The target is a DUF4258 domain-containing protein from an Acidobacteriota bacterium. Its binding site spans several strands and the end of the chain, and the binder is a 121-residue nanobody.

Target sequence: MNVLNRIKLKISRGEYNFSDHSIYDKLEIYGLTTEDILNAVSTCESIIKQTNDVRGTRYVILGSTINGMPIEVVCRFYNEKIYFITIYDYE

Starting nanobody: QVQLQESGGGLVQAGGSLRLSCTYSGQSFSFVPMGWFRQAPGKERETVATILGGTGATQYADAVKGRFTISRDNAKDTVYLEMNSLKPEDTAVYYCASLRLDGGRLVPANWGQGTQVTVSS

Backbone model:
Amino acid sequence: MNVLNRIKLKISRGEYNFSDHSIYDKLEIYGLTTEDILNAVSTCESIIKQTNDVRGTRYVILGSTINGMPIEVVCRFYNEKIYFITIYDYE
Amino acid sequence: QVQLQESGGGLVQAGGSLRLSCTYSGQSFSFVPMGWFRQAPGKERETVATILGGTGATQYADAVKGRFTISRDNAKDTVYLEMNSLKPEDTAVYYCASLRLDGGRLVPANWGQGTQVTVSS
């Protein structure tokens, strides 16, 4: 199973975490919710793997919010779950 | 409307280096994904490298990985392609493009005019 499908499977099974306070701050600033992040993952067809981070491998998902706007979502695998790190709004 | 202008192409010997530049004329460059593409005579245009606006995350075609570097300077509204260890197979017209999201994939939205790169043996 490729990495994108592994991520989507974990999301569908509820195996993810938004526990970082900074991602909630960014969501508020952009007028978005966690549902927009989940929609970006479900609509994504490709990801970018980043291996040069001291915290380990990260994945960049370019997908759409519920309202169809582009958003970049950064995540990683941690403790058998998907851990959402940060987002960038293209507005 | 978006306008793109490539520069930096030319003739170079195999093993040499070139740096291509592309200036972007439009709104909100720092949020626009960008890419370099190339087209050799008799071949279809192919992706060389892409760079995202938010994270700056990059992707490369296998044929250029380790030899080419895409970068951007948001203060100058410019994207670069640094080409090292050039091979005759890299001979092509190189195009800059702005990208957009369509159905979950990055696709070209606006194209530059192209700049010729010729690598002699």

Residues are numbered sequentially along each chain, not by an antibody scheme. At the start, the nanobody's CDR1 loop rests on target Y90, CDR2 covers target I48, V60, E72 and Y88, and CDR3 meets target L62, G63 and P70. All structures and outcomes here come from computation, not experiment. Each mutant is built on the best design so far and compared with it, and its swaps carry forward only if it does better.

Problem: How does G54→T + T55→W look for binding?

Solution: Very poor; predicted binding deteriorates sharply. Binder G54 and T55 both hydrogen-bond to target E72, and T55 also lies against target V60 and Y88. The mutant cannot be placed reliably. Tryptophan lacks threonine's hydroxyl and may be too large here, though either swap could be responsible.

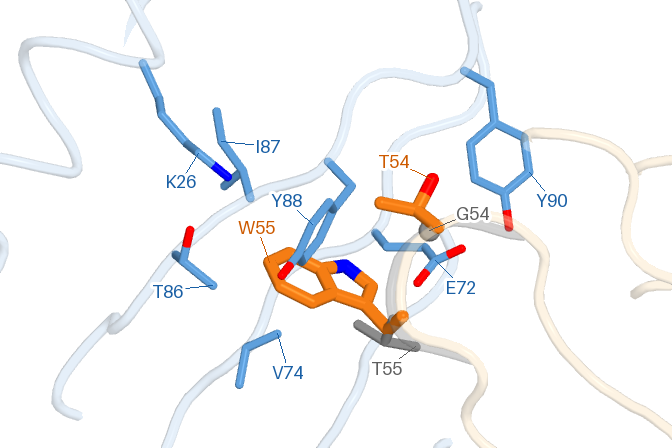
G54→T + T55→W laid onto the earlier pose near target E72, Y88 and Y90, with old side chains gray, new ones orange and target residues blue. Each close-up shows one of several predicted models, with close polar atoms joined by dashes; a bond that most other predictions lack is treated as absent in the text.

Problem: Give me a call on F31→N + P33→V: keep, cut, or indifferent?

Solution: Keep; predicted binding improves, and both swaps carry forward. Both positions still touch target Y90, but N31 adds a hydrogen bond to its backbone, which a phenylalanine side chain cannot make. The backbone of binder G53 also gains a bond to that tyrosine. These polar contacts probably help.

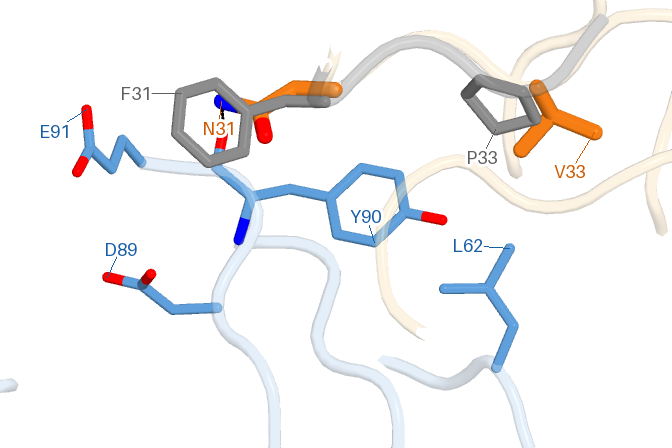
F31→N + P33→V beside target L62, D89, Y90 and E91.

Problem: Tell me what L52→F + G54→R does to affinity for the target.

Solution: It lowers predicted affinity greatly. Binder L52 sits against target I48, L62 and E72, and the G54 backbone bonds to that same glutamate. With both side chains enlarged in this design, no dependable pose emerges, so there are no new contacts to explain the drop.

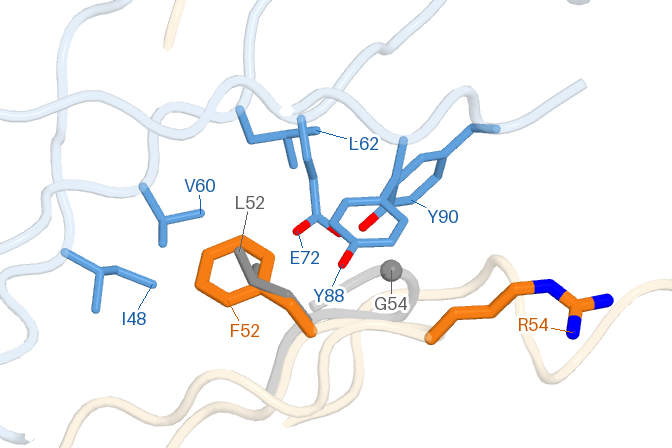
L52→F + G54→R laid onto the earlier pose, near target I48, L62, E72 and Y88.

Problem: Does the S28→F + L52→F mutant bind the target more tightly than the best design so far?

Solution: No, it is predicted to bind far less tightly. Binder position 28 makes no lasting contact before or after. F52 retains leucine's partners and adds target V60, while binder L101 trades target S64 for P70. These small shifts do not explain so large a loss.

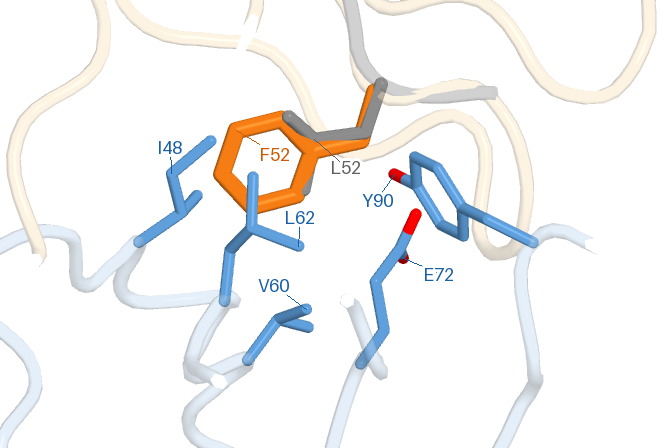
L52→F among target I48, V60, L62 and E72.

Problem: How does N31→R + V32→P look for binding?

Solution: Promising; modelled binding improves, and both swaps are kept. Where N31 engaged target Y90, the positively charged R31 forms a salt bridge with target D89 and bonds to the backbones of both residues. Position 32 stays off the target, but binder F29 now settles against target M69, P70 and Y90. Proline may stiffen CDR1 in a useful shape, though its share cannot be separated from arginine's.

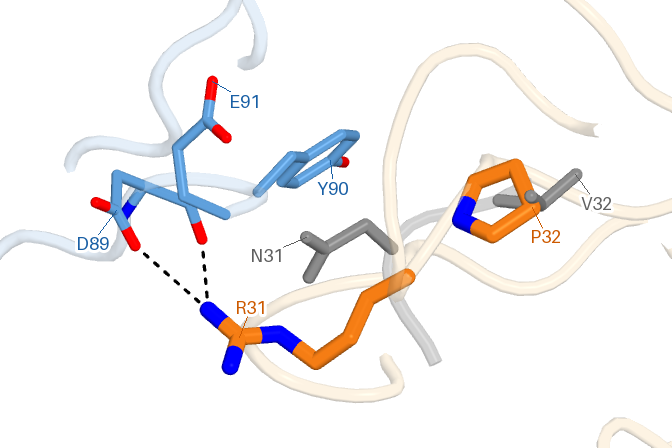
N31→R + V32→P beside target D89, Y90 and E91.

Problem: Give me a call on F29→A + S30→V: keep, cut, or indifferent?

Solution: Cut; computed binding worsens. The F29 ring spans target M69, P70 and Y90, whereas alanine only grazes target Y90 and E91. V30 touches target Y90 but loses serine's hydrogen bonds, and binder R31 loses its salt bridge. Uncovering the hydrophobic patch beneath the ring is a plausible cost.

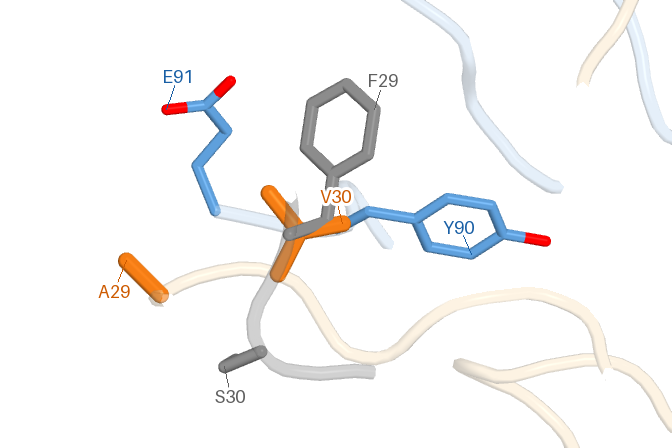
F29→A + S30→V near target Y90 and E91, with the old binder laid onto the new pose.

Problem: Tell me what R31→F + G104→Y does to affinity for the target.

Solution: It lowers expected affinity steeply. F31 gives up arginine's bonds to target D89 and Y90, and Y104 leans on target E45 without glycine's backbone bond. Binder F29 and S30 lose contacts too. One or both new aromatic rings may be unsettling the loops at these polar spots.

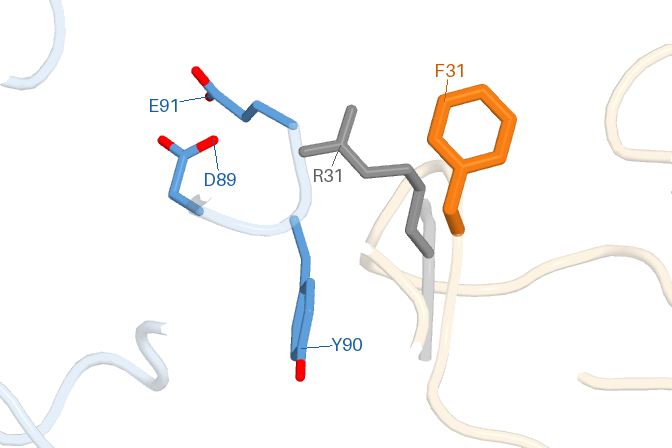
R31→F beside target D89, Y90 and E91.

Problem: Does the L52→G + R105→K mutant bind more tightly than the best design so far?

Solution: No, far less tightly in the prediction, and its placement is uncertain. Glycine removes the side chain that covered target I48, L62 and E72. Lysine retains the charge with which R105 paired with target E45, so the gap at binder position 52 is the likelier cause.

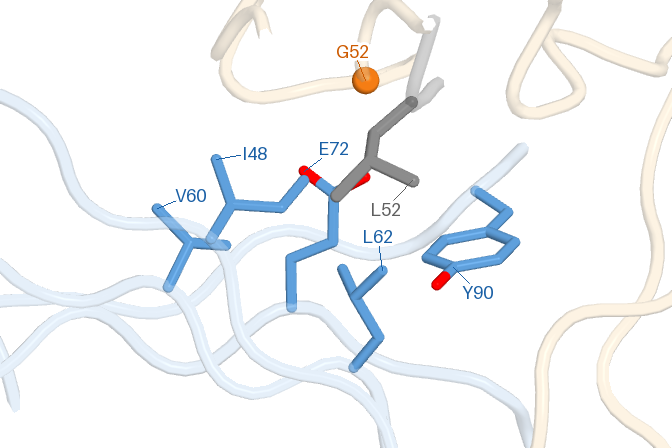
L52→G among target I48, V60, L62 and E72.

Problem: How does R31→N + T55→S look for binding?

Solution: Unremarkable, with predicted binding about unchanged, so neither swap is kept. S55 loses threonine's contact with target V60, but preserves the hydrogen bonds to target E72. N31 gives up the salt bridge to target D89, and binder S30 loses bonds to target Y90 and E91, which suggests these CDR1 bonds are dispensable.

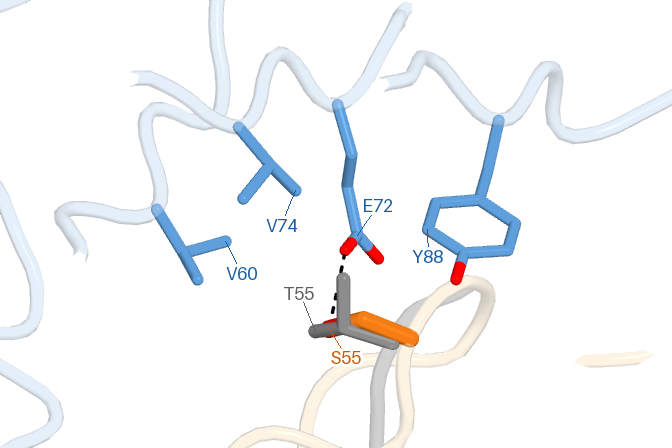
T55→S beside target V60, E72, V74 and Y88.

Problem: Give me a call on L52→F + G104→Q: keep, cut, or indifferent?

Solution: Indifferent; modelled binding is essentially flat, and the best design so far stands. F52 again adds target V60. Q104 exchanges glycine's backbone bond to target E45 for a bond to the backbone of target T43, and touches both. Binder F29 slips off target M69, so gains and losses may cancel.

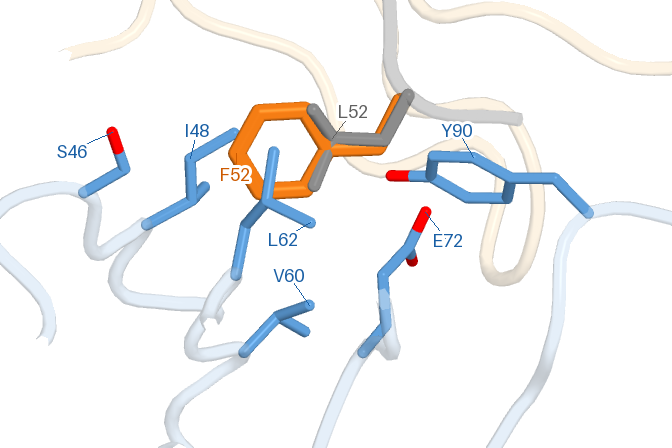
L52→F near target S46, I48, V60, L62 and E72.

Problem: Tell me what A57→F + L101→V does to affinity for the target.

Solution: It lowers predicted affinity. F57 stays on target V60 but trades target I48 for Q50. The shorter V101 touches target Y90 and leaves target L62, G63 and P70, where leucine lay. The new contacts apparently fail to replace that nonpolar fit.

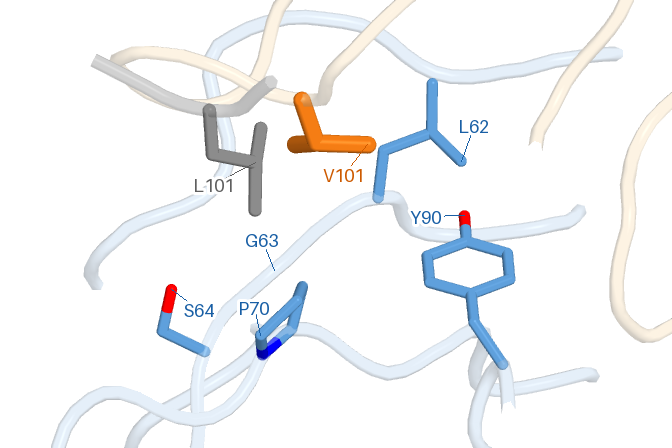
L101→V near target L62, G63, P70 and Y90.

Problem: Does the S30→Y + A57→Y mutant bind more tightly than the best design so far?

Solution: No, it is expected to bind much less tightly. S30 hydrogen-bonds to the backbone of target Y90 and E91, and A57 fits against target I48 and V60. The mutant has no trustworthy pose, perhaps because tyrosine crowds one or both of these spots.

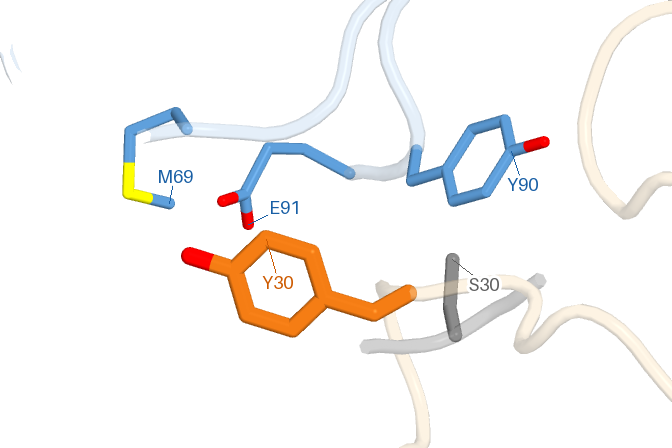
S30→Y laid onto the earlier pose, near target M69, Y90 and E91.

Problem: How does G54→P + L101→K look for binding?

Solution: Very poor; computed binding deteriorates badly, with no convincing pose. Proline restricts the backbone and lacks an amide hydrogen, which could break the bond from G54 to target E72. Lysine would also bring a charge to leucine's nonpolar seat on target L62, G63 and P70.

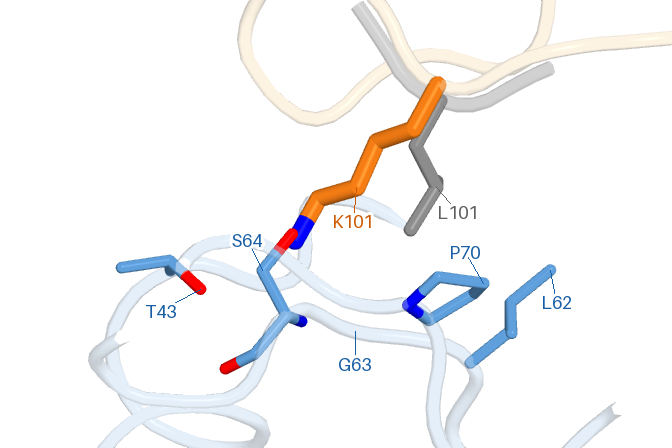
L101→K laid onto the earlier pose, near target L62, G63, S64 and P70.

Problem: Give me a call on G53→K + A57→G: keep, cut, or indifferent?

Solution: Cut; predicted binding worsens greatly. The G53 backbone bonds to target E72 and Y90, while K53 merely rests against the tyrosine. Without alanine's methyl group, G57 leaves target V60 and only brushes target I48. CDR1 also shifts, with binder P32 replacing F29 on target P70 and Y90. A side chain at position 53 may prevent CDR2 from seating closely.

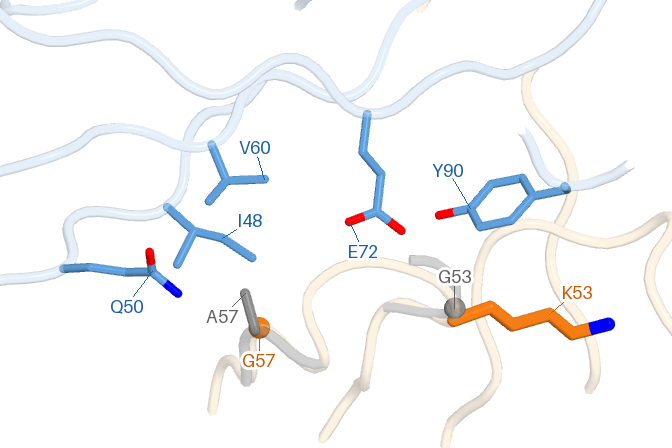
G53→K + A57→G near target I48, V60, E72 and Y90.

Problem: Tell me what G53→P + G54→D does to affinity for the target.

Solution: It lowers modelled affinity drastically, and no reliable complex results. Both glycines bond to target E72 through their backbones. Proline probably distorts this turn, and aspartate would put a negative charge near the acidic target residues E72 and D89.

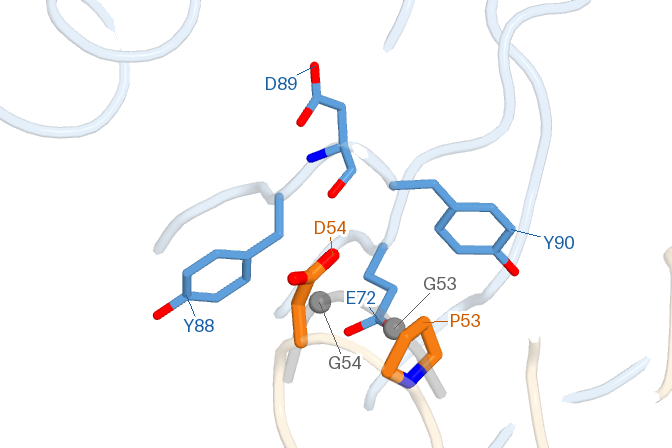
G53→P + G54→D beside target E72, Y88, D89 and Y90.

Problem: Does the V33→M + G53→D mutant bind more tightly than the best design so far?

Solution: No, its predicted binding is far weaker. M33 keeps valine's contact with target Y90 and reaches target L62. However, D53 touches target Y90 without glycine's backbone bonds, and binder F29 loses its whole patch. This again suggests that position 53 has little room, although methionine may contribute.

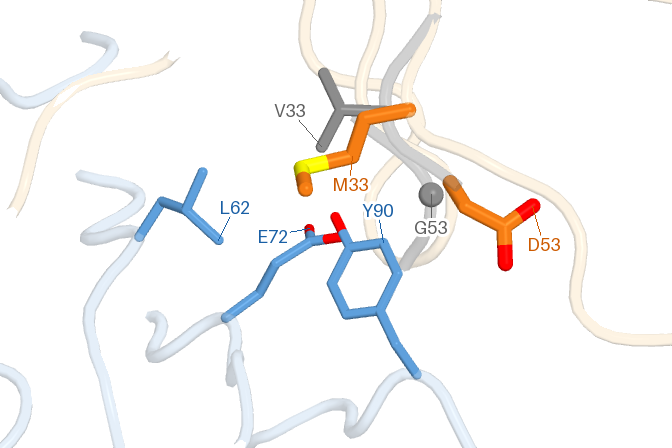
V33→M + G53→D beside target L62, E72 and Y90.

Problem: How does F29→Y + G53→E look for binding?

Solution: Poor; expected binding deteriorates. Tyrosine adds only a hydroxyl, yet Y29 no longer holds target M69, P70 or Y90. E53 keeps the backbone bond to target E72 but loses the one to target Y90. Other mutants at binder position 53 also dislodge F29, so the hydroxyl may not be to blame.

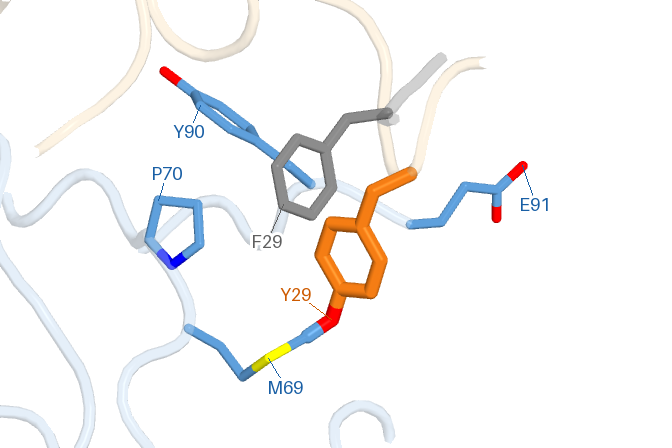
F29→Y near target M69, P70, Y90 and E91.

Problem: Give me a call on L52→F + G54→R, now made on the design carrying R31 and P32: keep, cut, or indifferent?

Solution: Keep; predicted binding improves. F52 adds target V60 to leucine's contacts. R54 preserves the backbone bond to target E72, lies along target Y88 and Y90, and forms a salt bridge with target D89 while bonding to its backbone. Arginine's long stem and charged tip suit such an aromatic, acidic surface. Binder S30 lets go of target Y90 and rearranges its bonds to target E91.

The same pair fares far worse without N31→R + V32→P, so its benefit depends on CDR1, perhaps because the altered loop steadies a pose with room for R54.

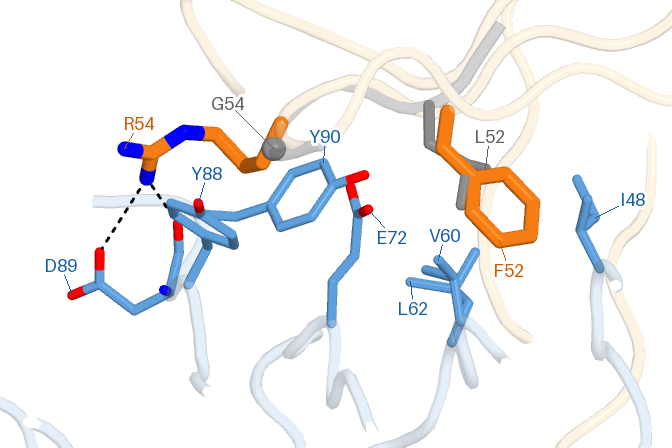
L52→F + G54→R among target I48, V60, E72, Y88, D89 and Y90.

This last mutant is the best design overall, with predicted binding far better than at the start. Relative to the starting nanobody, it carries F31→R + V32→P + P33→V + L52→F + G54→R, and its interface is modelled with confidence.

Final nanobody: QVQLQESGGGLVQAGGSLRLSCTYSGQSFSRPVMGWFRQAPGKERETVATIFGRTGATQYADAVKGRFTISRDNAKDTVYLEMNSLKPEDTAVYYCASLRLDGGRLVPANWGQGTQVTVSS

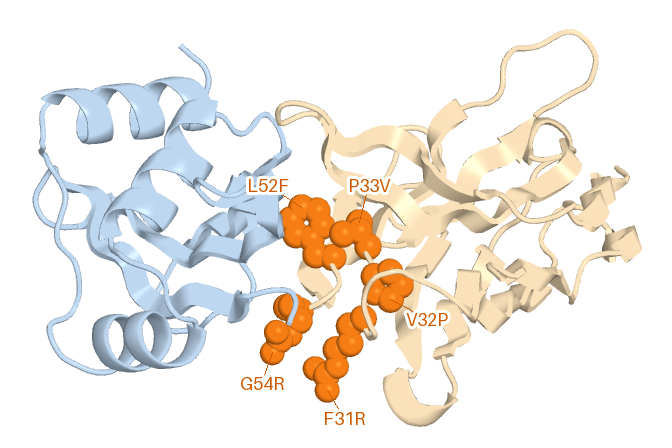
The whole final complex, with the target pale blue, the binder pale orange and the side chains that differ from the start as orange spheres.

The predictions favor a binder whose CDR2 hydrogen-bonds to target E72 through the backbone of positions 53 to 55 and covers the nonpolar surface alongside. That means leucine or phenylalanine at 52, glycine at 53, a small hydroxyl-bearing residue at 55, and alanine at 57 over target I48 and V60. Arginine at 54 can reach target Y88, D89 and Y90, but its gain is seen only together with binder F52, R31 and P32.

Around this core, they favor binder F29 on target M69, P70 and Y90, binder V33 on target Y90, and binder L101 and L106 on target L62. The better designs have a polar residue at binder position 31 and proline at 32, although the R31 salt bridge itself appears dispensable.

Since every swap is tested in a pair, the cautions are inferences. The predictions argue against any side chain at binder position 53, glycine at 52, and proline, aspartate or threonine at 54. They also disfavor bulky aromatics at 30, 31, 55, 57 or 104, removing the ring at 29, and shortening or charging the leucine at 101.